# Side-chain recognition between a minibinder and Xenorhabdus PlcR

The target was the Xenorhabdus transcription activator PlcR, or possibly one domain of it: MNPQRLIAARKARGITQQQLGEALGENQQNADFAKMRIYRYERGIVVPPYDIVCELAEILDIPECYLYIKDDLFAEQVLILYKNKELRESLLTLLTDKISKIEQYEQIFNTIKNTLSQLK

The starting binder had 94 residues: MSEEELLERLKKRAELLVKEFKKIDKEKRIVEIAIKKFEDPYGDEKRETYAVEVKYKDKDGFDDYAYFDYDYYIDLSDEKFVEKAVKEMKELLQ

The site centred on a target helix bearing F33, M36 and Y39 among the charged D32, K35, R40 and R43, with a second basic patch at R10 and K11. The binder met this surface with three strands, a loop and its second helix.

All structures and binding outcomes described here were computed predictions, not measurements. Each variant was made from, and compared with, the current lead, initially the starting binder.

## Y67F

Y67F, in the binder's third strand, was predicted to improve binding and became the current lead. Phenylalanine lay against target K35, M36 and Y39, just as tyrosine had. The contacts did not explain the gain, though a hydroxyl may have been costly to bury there.

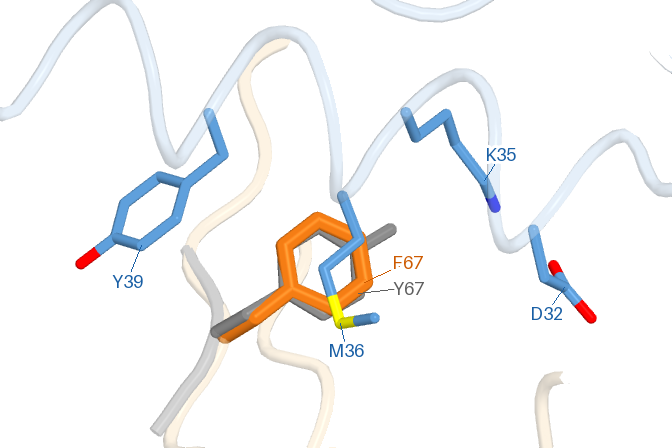
Y67F beside target D32, K35, M36 and Y39, with the old side chain gray, the new one orange and target residues blue. Throughout, dashed lines are the polar contacts of just the one model drawn; the text goes by what most predictions agree on, which may be fewer bonds.

## F67V

F67V was predicted to impair binding severely and was discarded. The binder could no longer be placed reliably on the target. Valine, though hydrophobic and suited to strands, was probably too short to replace the ring across target K35, M36 and Y39.

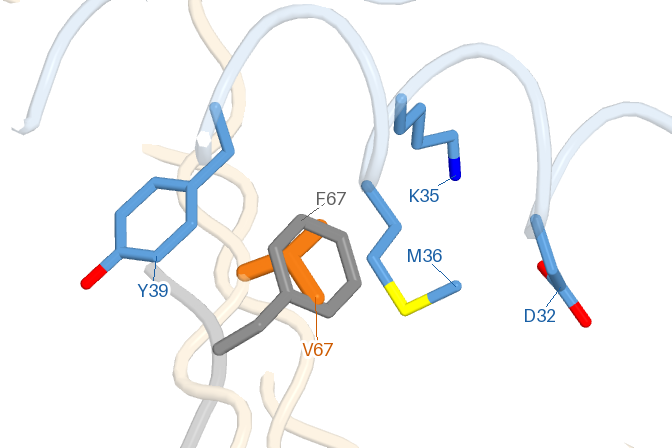
F67V with target D32, K35, M36 and Y39.

## A66M/D69N

The third-strand pair A66M/D69N was predicted to be harmful, so the lead stood. Binder A66 had touched target Y39, while D69 had touched target M36 and formed a salt bridge with R40. No dependable complex emerged; crowding by methionine or loss of the charge could have been responsible.

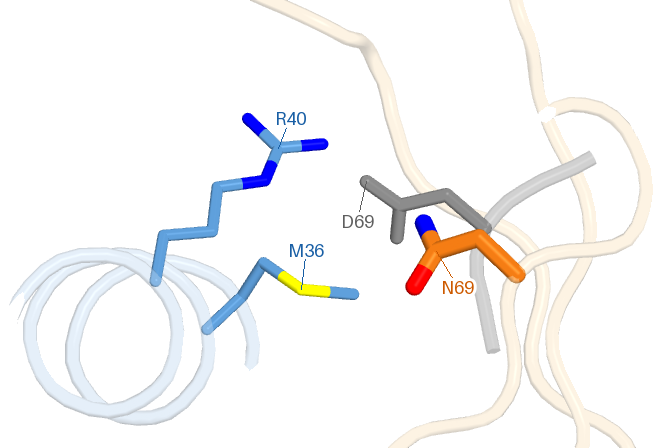
D69N near target M36 and R40.

## F62M/Y72R

Together, F62M/Y72R were predicted to be helpful, and both were carried forward. Binder position 62, in the third strand, shifted from target K11 to G14, while loop position 72 stayed against target I45. Binder F67 gained a backbone hydrogen bond to target Y39, and binder Y42 lost its hydrogen bond to target R37. The strand may have settled better, but neither change was tested alone.

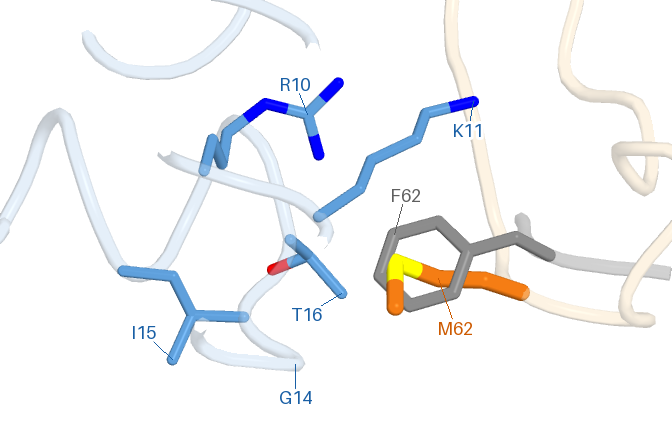
F62M beside target R10, K11, G14, I15 and T16.

## E45G/T49A

In the second strand, E45G/T49A was predicted to be harmless but offered no gain, and was not kept. Binder position 45 made no lasting contact in either form. Alanine gave up threonine's contact with target M36, and binder D40 and Y42 left target F33, suggesting that these contacts were dispensable.

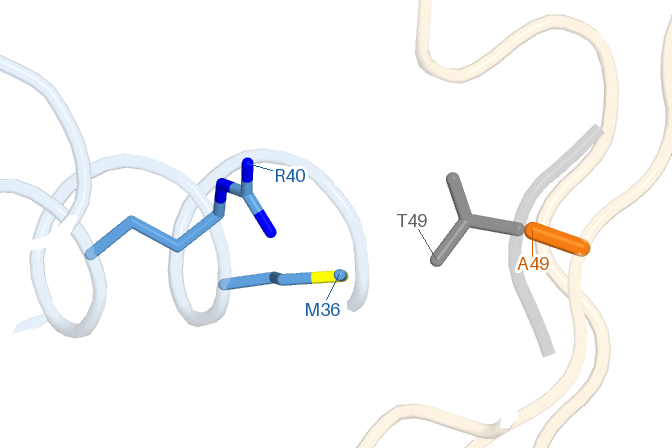
T49A with target M36 and R40.

## F38H/E88Q

F38H/E88Q was predicted to be very harmful and was dropped. In the lead, first-strand F38 had covered target D32, F33 and M36, while E88, on the second helix, had hydrogen-bonded to target Y39 and paired with R43. The variant had no reliable placement. A more polar ring, a neutralized acid or both could account for that.

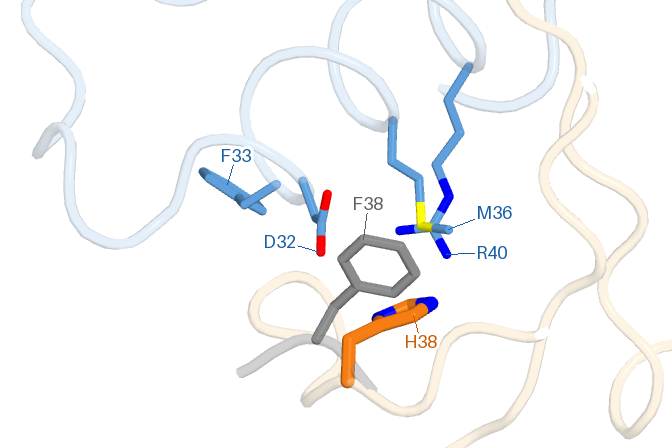
F38H among target D32, F33, M36 and R40.

## D64G

The single change D64G was predicted to be harmless, leaving the lead in place. Third-strand D64 had formed salt bridges with target R10 and K11, whereas glycine only grazed target Q17. Binder E88 gained packing against target Y39, and binder D40 lost touch with target F33. The bridges apparently added little, as is common for ion pairs competing with water.

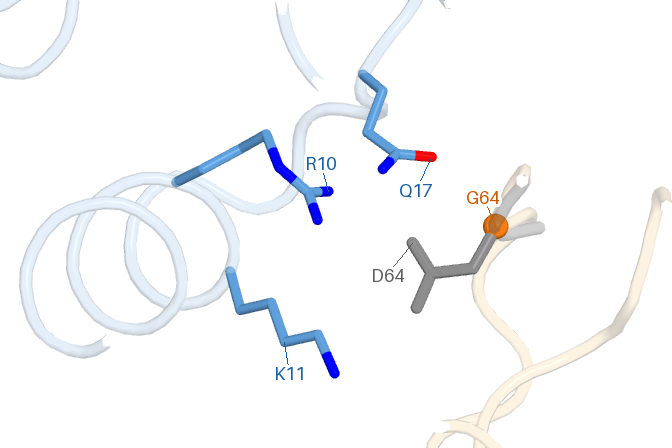
D64G near target R10, K11 and Q17.

## Y42F/E88K

Y42F/E88K was predicted to impair binding greatly and was rejected. First-strand F42 still touched target F33 and R37 but lacked tyrosine's hydrogen bond to the Q28 backbone. Binder K88 lost the links to target Y39 and R43, although binder M62 gained target I15. Reversing a charge beside an arginine seemed the likelier cause.

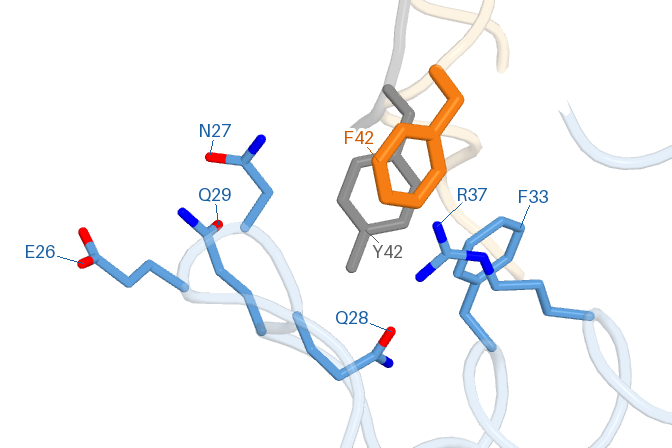
Y42F with target Q28, F33, R37 and neighbouring residues.

## A66E/L92I

The combination A66E/L92I was predicted to impair binding and was set aside. Binder E66 added a hydrogen bond to target Y39 and a salt bridge to R43, but I92, on the second helix, only brushed that arginine where leucine had packed against it. Among other shifts, binder E88 lost its hydrogen bond to target Y39, and binder F38 and R72 left target D32 and I45, respectively. The new acid may have competed with E88 for the same partners.

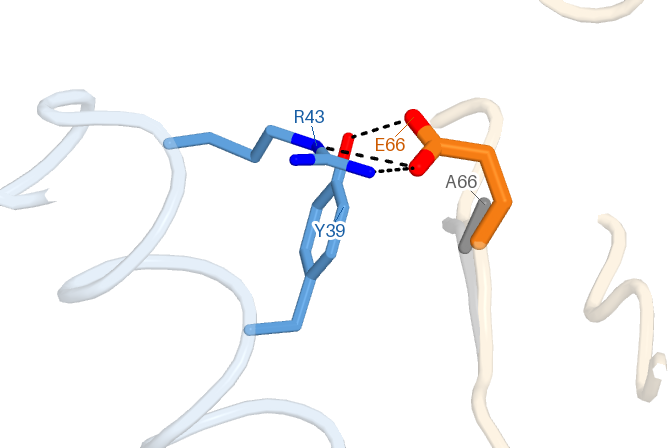
A66E beside target Y39 and R43.

## Y65Q/R72E

Y65Q/R72E was predicted to be strongly harmful, and the lead was retained. Third-strand Y65 had rested on target K35 and made a backbone hydrogen bond to Q17, while binder R72 had touched target I45. With no trustworthy complex to inspect, lost aromatic packing and an unsuitable acid in the loop both remained possible causes.

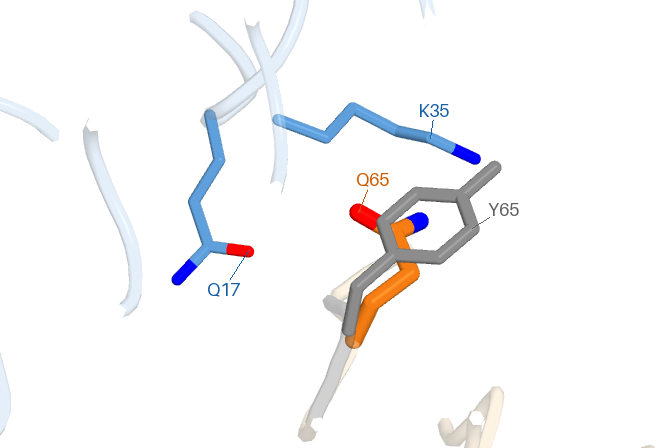
Y65Q with target Q17 and K35.

## A66M/F67W

Enlarging two neighbours with A66M/F67W was predicted to impair binding sharply, and neither change was kept. Both original residues had contacted target Y39, and the variant found no convincing binding arrangement. The added bulk may have held the strand away from the target helix.

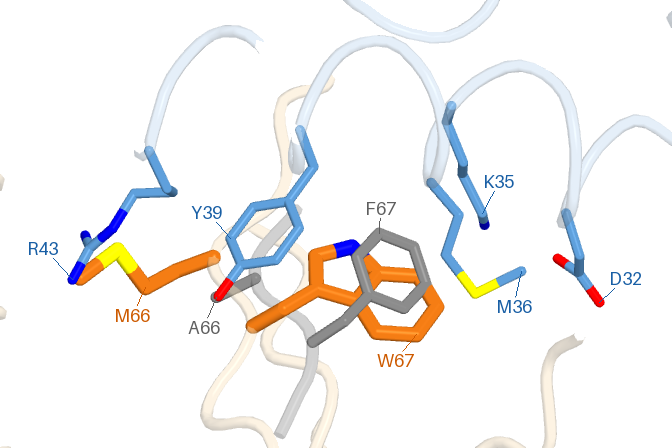
A66M/F67W against target D32, K35, M36, Y39 and R43.

## D69K/R72F

D69K/R72F was predicted to be harmful and went no further. Lysine put a positive charge beside target R40, replacing a salt bridge with probable repulsion. Binder F72 also failed to hold target I45, so either change could have contributed.

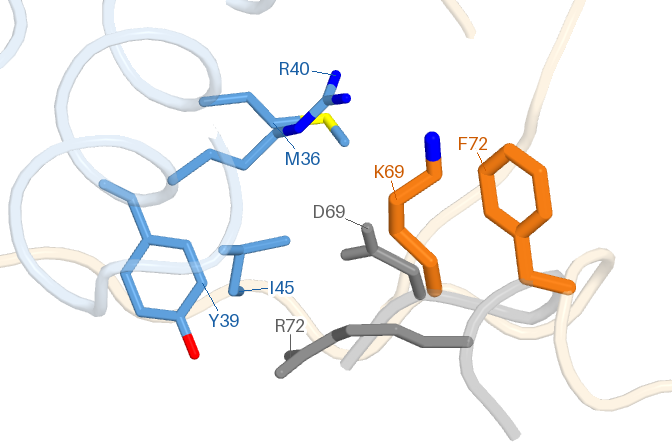
D69K/R72F with target M36, Y39, R40 and I45.

## Y42R/D69E

Y42R/D69E was predicted to improve binding and became the current lead. Binder E69 preserved the contact with target M36 and the bridge to R40. Binder R42 gave up tyrosine's contacts with target Q28, F33 and R37, and binder F38 also left F33. Glutamate's longer reach may have suited the ion pair, but the contacts alone did not explain the gain.

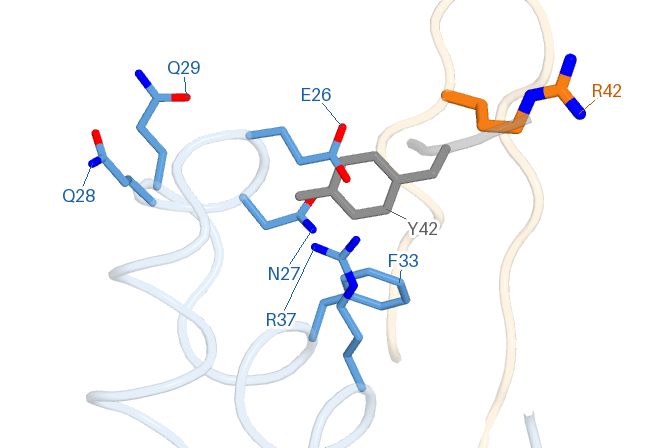
Y42R with target Q28, F33, R37 and nearby residues.

## E69D/E91D

Shortening two acids through E69D/E91D was predicted to impair binding, so both glutamates stayed. Binder D69 still paired with target R40, and second-helix D91 with target R43. Binder F38 regained target F33, but binder F67 lost its backbone hydrogen bond to target Y39. Shorter side chains may have maintained their bridges at the expense of the surrounding fit.

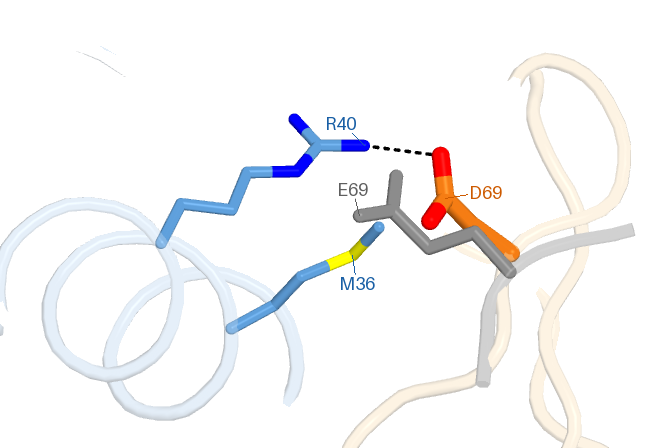
E69D beside target M36 and R40.

## F38R/F67Y

F38R/F67Y was predicted to be highly harmful and was discarded. Binder R38 kept target M36 but lost D32 and approached the like-charged R40. Binder Y67 retained phenylalanine's contacts. Tyrosine had already been the less favored ring there, and repulsion at position 38 plausibly deepened the loss.

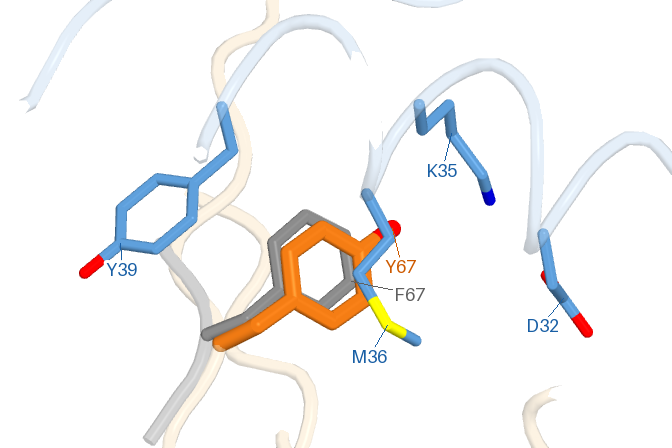
F67Y with target D32, K35, M36 and Y39.

## F38M/D40E

The first-strand pair F38M/D40E was predicted to be helpful and was adopted. Methionine preserved packing against target D32 and M36. Binder D40 had lacked a steady partner in the current lead, whereas E40 reached target F33 and formed a salt bridge with R40. Binder K36 also gained packing against target D32. The longer acid offered a plausible explanation, though its effect was not isolated.

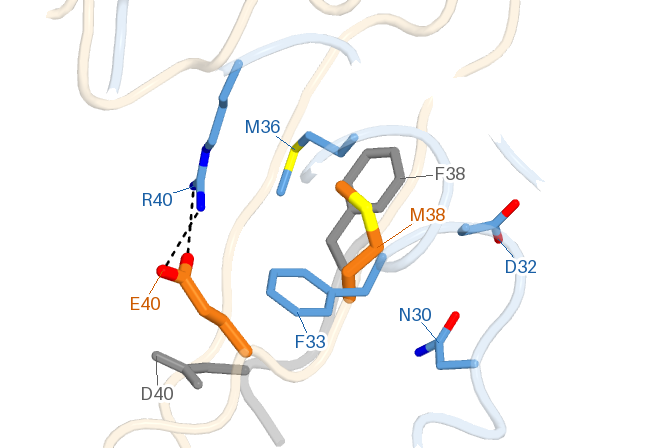
F38M/D40E among target N30, D32, F33, M36 and R40.

## The final design

This last lead was the best overall: MSEEELLERLKKRAELLVKEFKKIDKEKRIVEIAIKKMEEPRGDEKRETYAVEVKYKDKDGMDDYAFFEYDRYIDLSDEKFVEKAVKEMKELLQ

It carried F38M/D40E/Y42R/F62M/Y67F/D69E/Y72R and was predicted to bind far better than the starting design, through a confidently modelled interface.

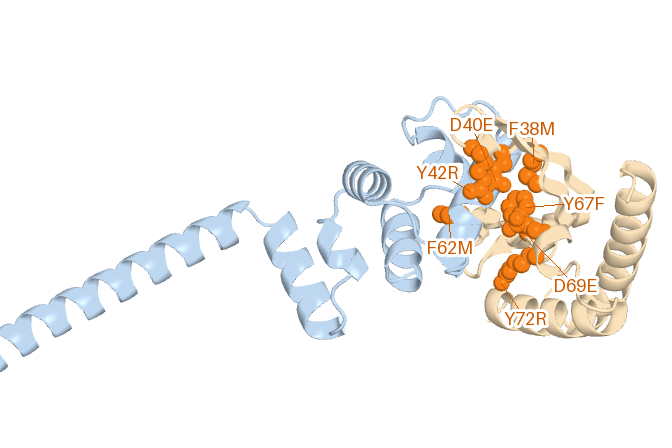
The final complex, with the target pale blue, the binder pale orange and side chains differing from the start shown as orange spheres.

## What the target wanted from a binder

The predictions favored a closely fitted nonpolar centre over target K35, M36 and Y39. Binder position 67 gave the clearest evidence, with phenylalanine preferred to tyrosine and greatly preferred to valine. Beside it, the best design retained aromatic Y65 and small A66, while position 38 accommodated phenylalanine or methionine against target M36.

Around that centre, the predictions favored glutamates: binder E40 and E69 facing target R40, and binder E88 and E91 facing target R43. These preferences were inferred from paired changes. Not every contact appeared necessary, since the binder's D64 bridges, T49 packing and Y42 contacts were each lost in variants predicted to bind at least as well.

Changes to avoid were a small side chain at binder position 67 and, on the evidence of pairs, extra bulk at 66 and 67, polar replacements at 38 or 65, and neutral or positive residues at 69 or 88. The favored binder kept its central packing intact and met the flanking target arginines with long acidic side chains.